Researcher: The target is a DUF721 domain-containing protein from Aureispira.

Target sequence: MGFDIERENKKLRYRRTNDAPVGSVILRMLKAYGIEDKYFEARAKQLWHETMGPTISGYTQNIYVKNRKLYITISSASLRQEISYSKEKIRTFINEGIGQDFIKAVMIW

Starting nanobody, numbered sequentially along the chain: QVQLVESGGGLVQAGDSLRLSCAASGRFFSGYAFGWFRQALGKEREFVAVISSSDGSTYYTDSVKGRFTISRDNAKNTVYLQMNSLKPEDTAVYYCARPANILIDGTPDPDGYGYWGQGTQVTVSS

Predicted starting complex, target first:
């Protein structure tokens, strides 16, 4: 893997503050380089830990994005069941935070 | 670090109105429920009002129903408590609170809240 996703994330954030309509150009670039899932995965991880508080963050084992689905692994069975009732709320606030209606579904396991 | 700032408290007479404000930063505010609690001298902190993030529904303790209104202004990242027909028994320090995570849609239980302001004093004289 020769592509540095963290470096590209910093460039994209900087460009969004300085450049007019860079969203569609950036999205086409992410798709062209095959890193769209990885880019939005990094954003989703940040938003999750920012909004869910230390207790839920501590039980979160893994977060990844594949085929526009957000997968979240929760180590507590009771917490996992409780969070599963909020899948649509999670999808909504993640999409709002990343600025794109990119995540189609949230999977809790 | 203080992330909720209450204001608008003061000394008023019975029957008067006051509006309390609770300001937060955008990321600390957006998508969360918020509650108001109060603590009178020598008493435990008690629930006053909550506003849900999901549909904006509100819930009040019985002693303030019809007199107090909780509301929010998402553009200003501020929650309000409009207090009308104030009584001496409303005298307390009023606290704004936010749940620890975005999934808690509000609760009268203070243990459901992870972040609290420093409080603003409301004193209602006869």
């Amino acid at each position: 893997m020769g592509f540095d996703i963290e470096r590209e994330n910093k460039k994209l954030r900087y460009r969004r503050t300085n450049d007019a309509p860079v969203g569609s150009v950036i999205l086409r670039m992410l798709k062209a380089y095959g890193i769209e899932d990885k880019y939005f995965e990094a954003r989703a991880k940040q938003l999750w830990h920012e909004t869910m508080g230390p207790t839920i963050s501590g039980y979160t084992q893994n977060i990844y994005v594949k085929n526009r689905k957000l997968y979240i692994t929760i180590s507590s069975a009771s917490l996992r069941q409780e969070i599963s009732y909020s899948k649509e709320k999670i999808r909504t606030f993640i999409n709002e935070g990343i600025g794109q209606d990119f995540i189609k579904a949230v999977m809790i396991w | 670090q203080v992330q909720l700032v209450e204001s608008g408290g003061g000394l008023v007479q019975a029957g008067d109105s006051l509006r309390l404000s609770c300001a937060a930063s955008g990321r600390f505010f957006s998508g969360y429920a918020f509650g108001w609690f109060r603590q009178a001298l020598g008493k435990e902190r008690e629930f006053v009002a909550v506003i849900s993030s999901s549909d904006g529904s509100t819930y009040y303790t019985d002693s303030v129903k019809g007199r107090f209104t909780i509301s929010r202004d998402n553009a200003k990242n501020t929650v309000y408590l409009q207090m009308n027909s104030l009584k001496p028994e409303d005298t307390a320090v009023y606290y704004c609170a936010r749940p620890a995570n975005i999934l808690i849609d509000g609760t009268p239980d203070p243990d459901g809240y992870g972040y609290w302001g420093q409080g603003t004093q409301v004193t209602v004289s006869s």

Modeller: Every structure and binding outcome here is computed, and none is measured.

Researcher: How does predicted affinity change with Y32G, in the nanobody's CDR1?

Modeller: It falls. Neither version has a reliable pose, so no particular contact explains the cost of losing the ring.

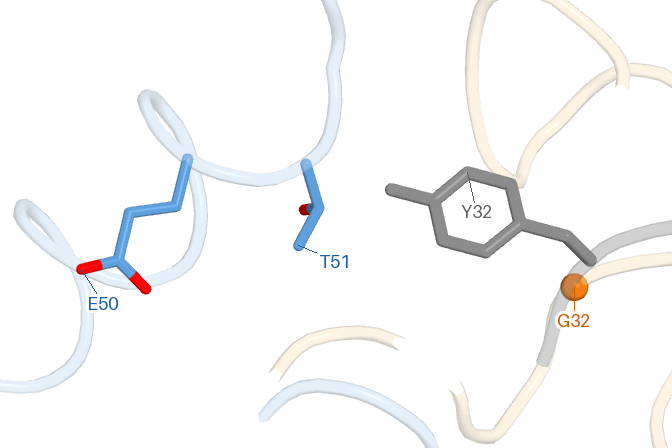
Y32G near target E50 and T51, with the old side chain gray, the new orange and target residues blue. Here and below, any dashes link polar atoms that lie close in one sampled model; the text counts only contacts that most of the models share.

Researcher: How does L103P, in CDR3, affect the thermodynamic favourability of binding?

Modeller: It is predicted to go down. Proline restricts the backbone, but with both poses uncertain, the cause is unclear.

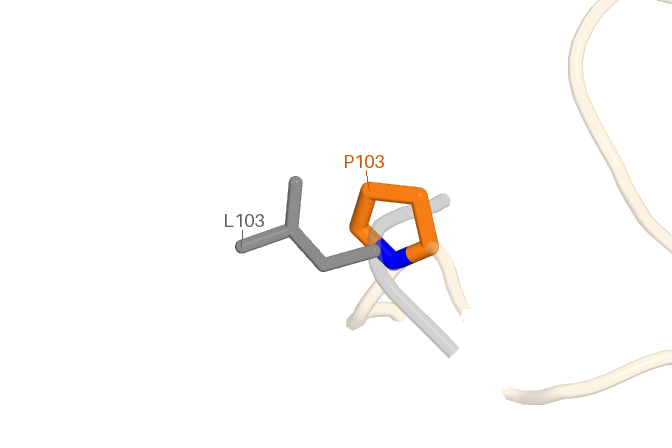
L103P, with the old binder overlaid on the new pose.

Researcher: Would you expect F28Y, in CDR1, to destabilise the complex?

Modeller: No, it is predicted to stabilise it. A credible pose emerges, with Y28 lying against the target's helical residues L47, E50, T51 and F93 and hydrogen-bonding to E50. Tyrosine keeps the ring and adds a hydroxyl, which probably suits this mixed greasy and polar patch. This candidate becomes the parent sequence.

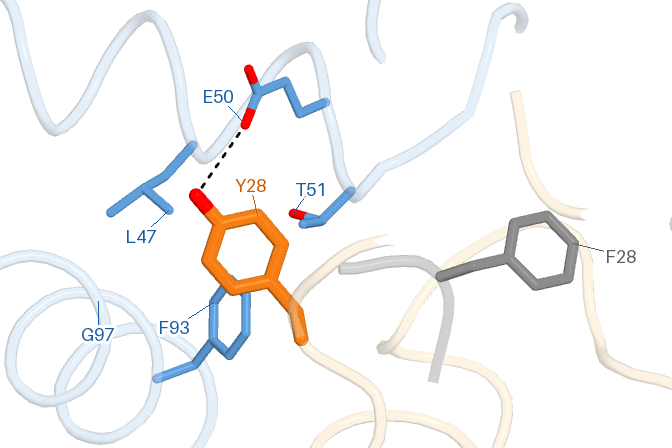
F28Y near target L47, E50, T51 and F93, with the old binder overlaid on the new pose.

Researcher: Would I102Y, in CDR3, make the binder better?

Modeller: Probably not; it looks worse in the prediction. I102 nestles against target T51, M52 and F93, while its backbone hydrogen-bonds to T51's backbone and to K89. Tyrosine leaves the pose uncertain, perhaps because its ring crowds that close fit.

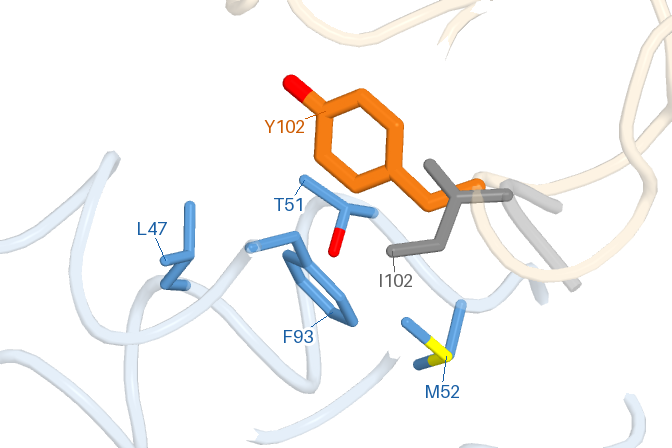
I102Y beside target T51, M52 and F93.

Researcher: How does Y28E look for binding?

Modeller: Very poor: predicted binding deteriorates sharply, and no dependable pose remains. Glutamate gives up the ring that meets target L47 and F93, and would put a negative charge beside E50.

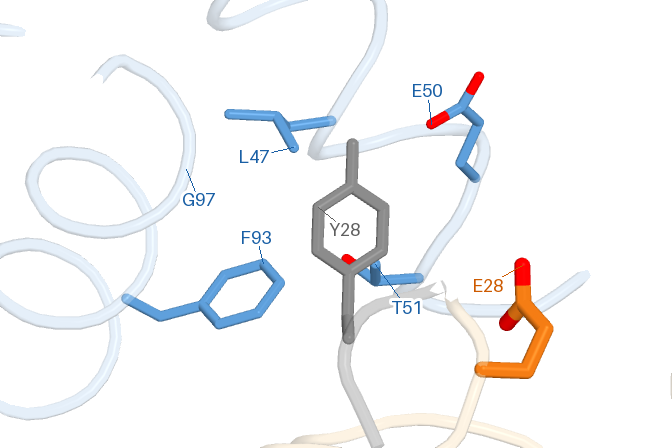
Y28E overlaid on the earlier pose, near target L47, E50 and F93.

Researcher: What happens to predicted affinity with Y28P?

Modeller: It falls, and the pose is again unresolved. Proline has neither tyrosine's broad face nor its hydroxyl for target E50, which may explain the loss.

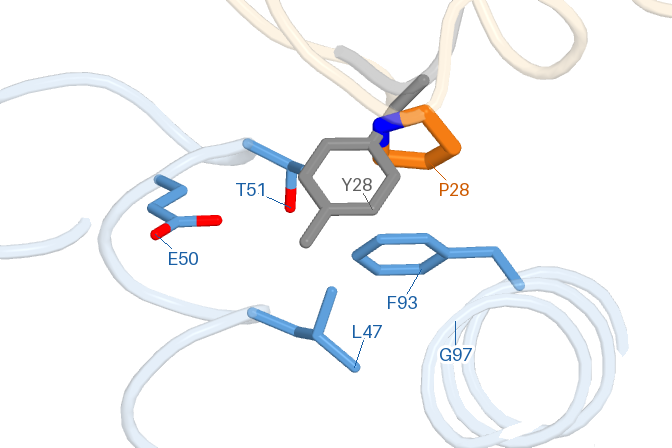
Y28P near target L47, E50, T51 and F93.

Researcher: How does L103V affect the favourability of binding?

Modeller: It goes down steeply in the prediction. L103 rests on target M52 and I90, whereas valine yields no trustworthy pose. It is also hydrophobic, but may be too short to reach them.

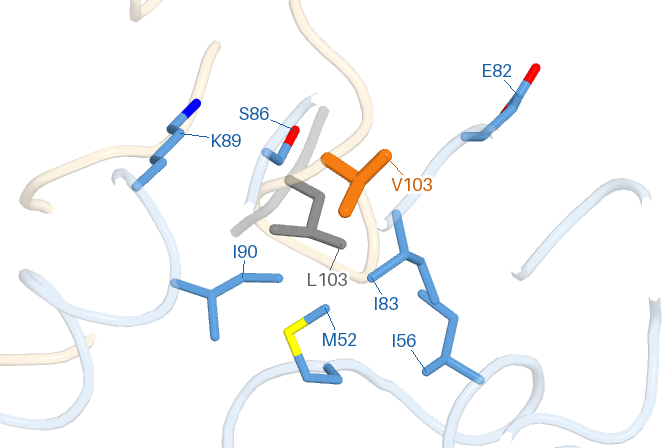
L103V near target M52, I83, S86 and I90.

Researcher: Would D105Y, in CDR3, destabilise the complex?

Modeller: No, predicted stability stays about the same. Aspartate and tyrosine both just graze target K89, so the negative charge seems to contribute little. The parent sequence keeps D105.

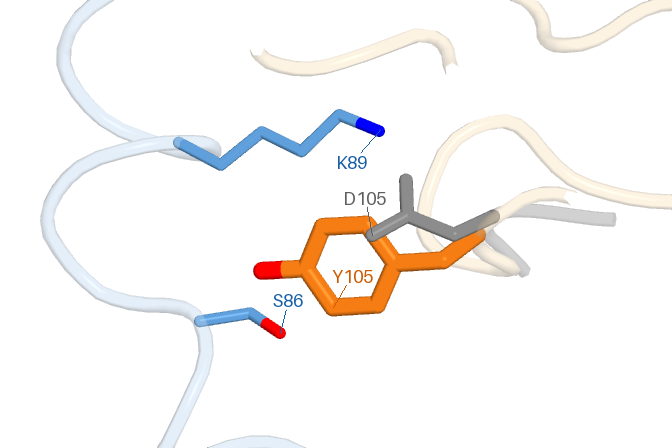
D105Y near target S86 and K89.

Researcher: Would L103W improve the binder?

Modeller: Probably not; it is predicted to be much worse. Leucine's fit against target M52 and I90 gives way to an uncertain pose. With both valine and tryptophan faring badly, size and shape seem to matter beyond greasiness.

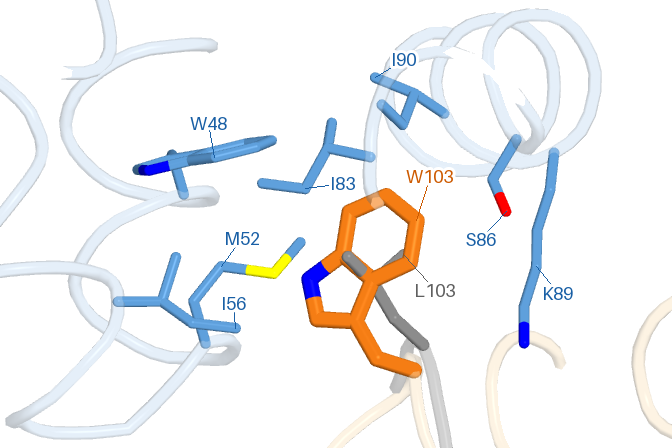
L103W near target W48, M52 and I90.

Researcher: How does S53L, in CDR2, look?

Modeller: Poor; modelled binding deteriorates. S53 hydrogen-bonds to target K89, and leucine gives no clear pose. Replacing a small hydroxyl with a hydrocarbon probably leaves that lysine short of a partner.

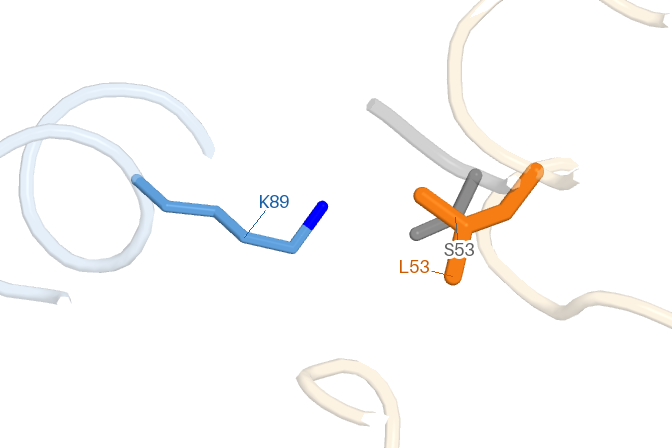
S53L beside target K89.

Researcher: What do Y28K, Y32R and I102W together do to predicted affinity?

Modeller: It plunges, and the pose becomes unreliable. In the parent sequence, Y28 and I102 both sit against target T51 and F93, while Y32 only brushes E50 and T51. Two rings become positive charges and isoleucine grows much bulkier, but their effects cannot be separated.

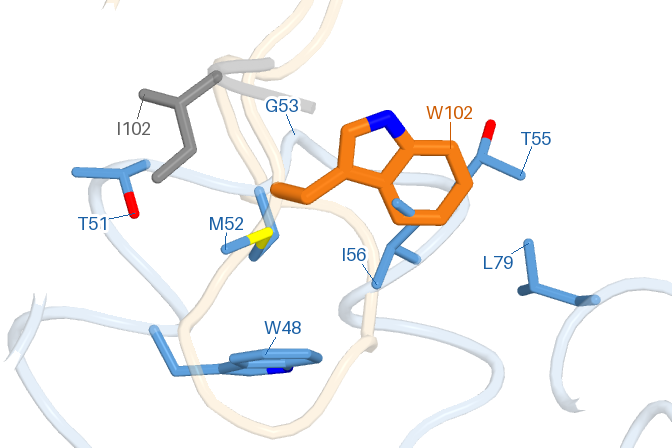
I102W overlaid on the earlier pose, near target W48, T51 and M52.

Researcher: How is the thermodynamics of binding affected by G31R, in CDR1?

Modeller: Predicted favourability goes up. Glycine hardly reaches target K89, whereas arginine lies along F93 and forms a salt bridge with E96. Its long stem and positive tip seem well matched to a ring beside an acid. The binder's L103 also gains contact with target S86. This is the new parent sequence.

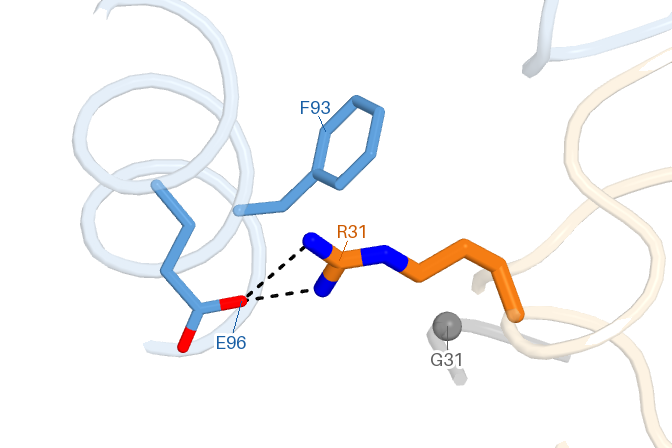
G31R beside target F93 and E96.

Researcher: Would R27H in CDR1, with R31M and I102H, destabilise the complex?

Modeller: Yes, severely, according to the prediction, and no convincing pose survives. The arginines being replaced form salt bridges, R27 to target E50 and R31 to E96, and I102's hydrophobic contact with M52 and F93 is also at stake. Any of these could contribute.

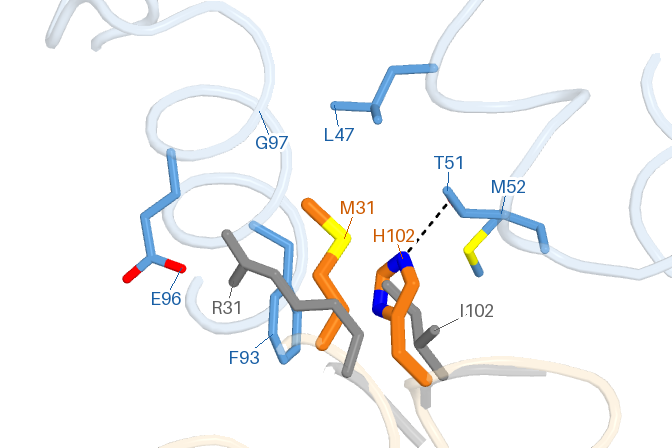
I102H and R31M near target T51, M52, F93 and E96.

Researcher: Would N101D, in CDR3, make a better binder?

Modeller: Probably not; the prediction is worse. Asparagine touches target M52, while aspartate touches both M52 and I56, and the binder's Y32 gains a hydrogen bond to target T51's backbone. Those gains do not explain the decline, though a charge may be costly beside hydrophobic residues.

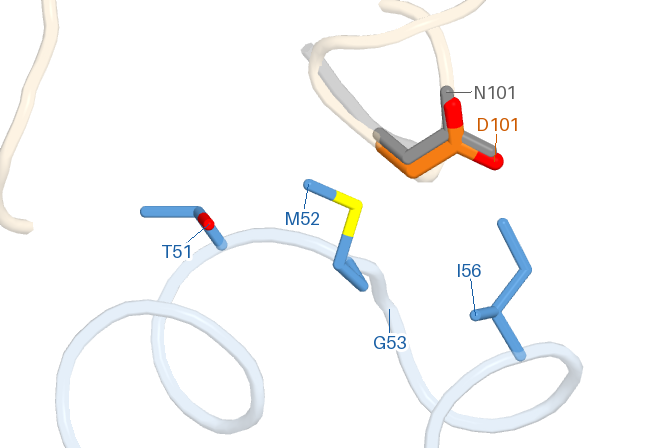
N101D near target T51, M52 and I56.

Researcher: How does Y115E, in CDR3, look for binding?

Modeller: Unremarkable, with predicted binding about unchanged. Tyrosine only skims target P54 and glutamate makes no lasting contact, so this position seems peripheral. The swap is not kept.

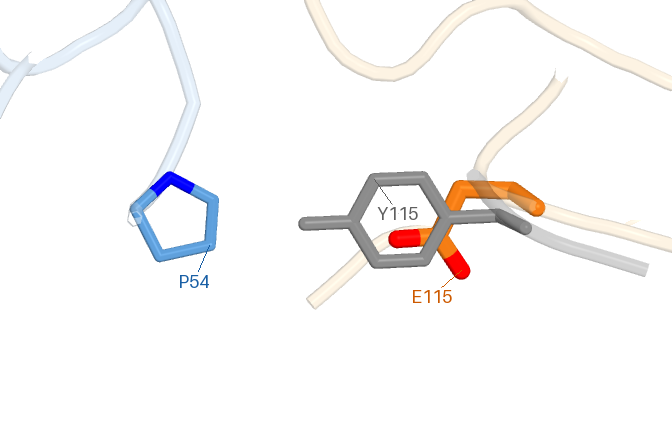
Y115E near target P54.

Researcher: How does predicted affinity respond to R27G, N101S and L103F together?

Modeller: It falls sharply, with no settled pose. Glycine cannot make R27's salt bridge to target E50, serine shortens the side chain touching M52, and phenylalanine puts a ring where leucine meets M52 and S86. No single swap can be blamed.

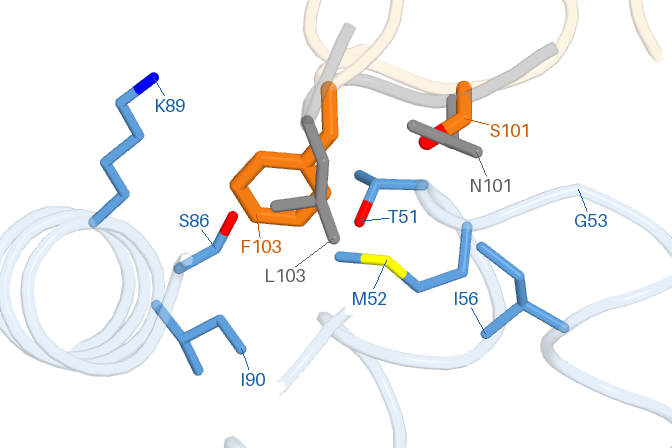
L103F and N101S near target M52, I56, S86 and I90.

Researcher: How do R31L, N101L and D105W together affect favourability?

Modeller: It is predicted to drop a long way, and the pose is uncertain. R31's salt bridge to target E96, N101's contact with M52 and D105's glancing touch on K89 all involve polar side chains, now made hydrophobic. The lost bridge is a plausible cause, but it is not isolated.

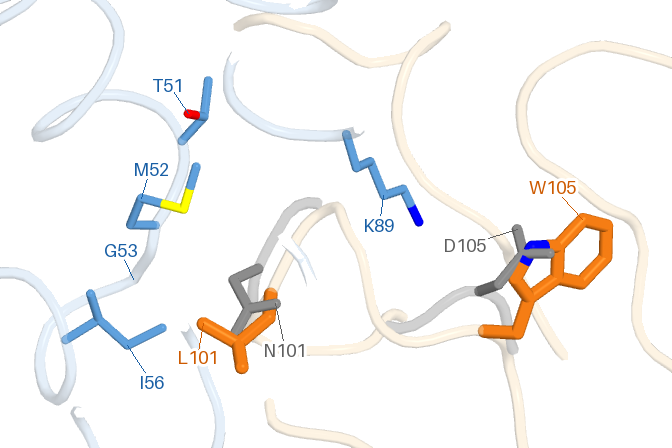
N101L and D105W overlaid on the earlier pose, near target M52, I56 and K89.

Researcher: Would A33V in CDR1, with G106L and G112S in CDR3, destabilise the complex?

Modeller: No, the modelled complex is stabilised. None of these positions touches the target consistently, before or after, so contacts offer no explanation. Replacing glycines and adding bulk might steady the loops, but the credit belongs to the set. All three enter the parent sequence.

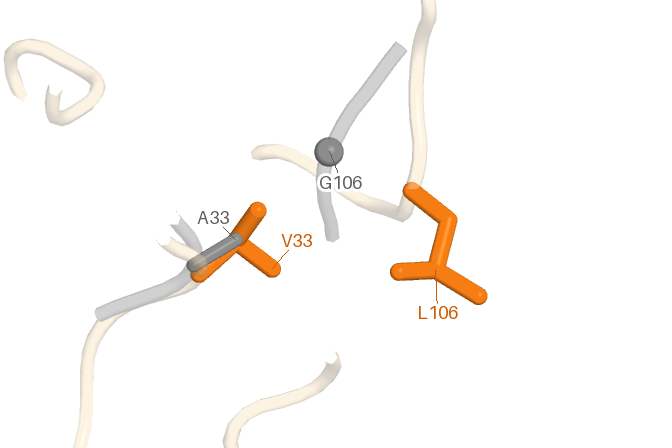
A33V and G106L, with no target residue close enough to show.

Researcher: Would P99A, in CDR3, make the binder better?

Modeller: Probably, yes; predicted binding improves. Neither proline nor alanine keeps up any contact with the target, so the effect is presumably indirect, perhaps letting CDR3 settle more comfortably. The swap is kept.

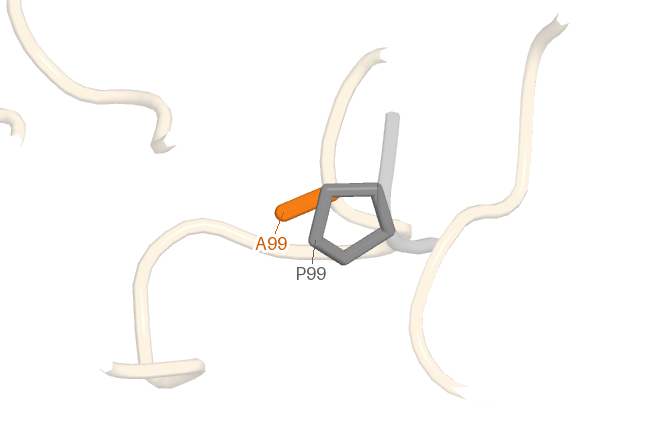
P99A, with no target residue close enough to show.

Researcher: Which candidate is best overall?

Modeller: That last one, carrying F28Y, G31R, A33V, P99A, G106L and G112S. It is predicted to bind far better than the starting nanobody, although confidence in its interface is only moderate.

Final sequence: QVQLVESGGGLVQAGDSLRLSCAASGRYFSRYVFGWFRQALGKEREFVAVISSSDGSTYYTDSVKGRFTISRDNAKNTVYLQMNSLKPEDTAVYYCARAANILIDLTPDPDSYGYWGQGTQVTVSS

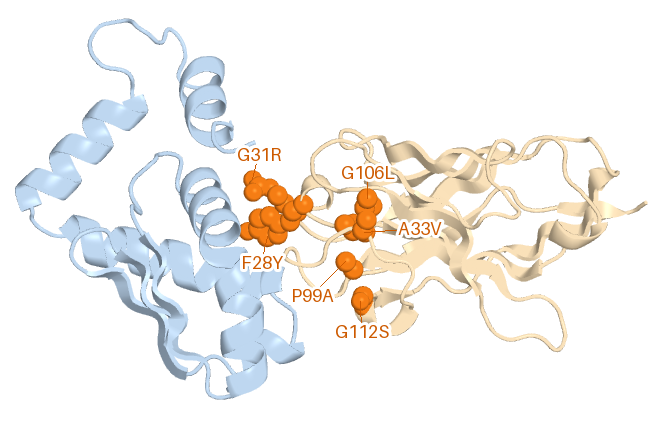
The final complex, with the target pale blue, the binder pale orange and side chains that differ from the start as orange spheres.

Researcher: What does this target want from a binder?

Modeller: The predictions favor a hydrophobic centre on its helices, flanked by polar partners. In CDR3, that means medium-sized aliphatic side chains: I102 against target T51, M52 and F93, with its backbone hydrogen-bonded to T51 and K89, and L103 against M52, I83, S86 and I90. Beside them, neutral N101 is preferred to aspartate next to target M52 and I56.

In CDR1, they favor Y28, with its ring on target L47 and T51 and its hydroxyl reaching E50. Positive side chains meet the target's acids: R27 pairs with E50, and R31 with E96 while lying on F93. The binder's Y32 adds a hydrogen bond to target T51's backbone.

The predictions argue against glutamate or proline at binder position 28, glycine at 32, leucine in place of S53, tyrosine at 102, and valine, proline or tryptophan at 103. Positions 105 and 115 each tolerate the swap tried alone there, and loop residues away from the interface can improve predicted binding without touching the target.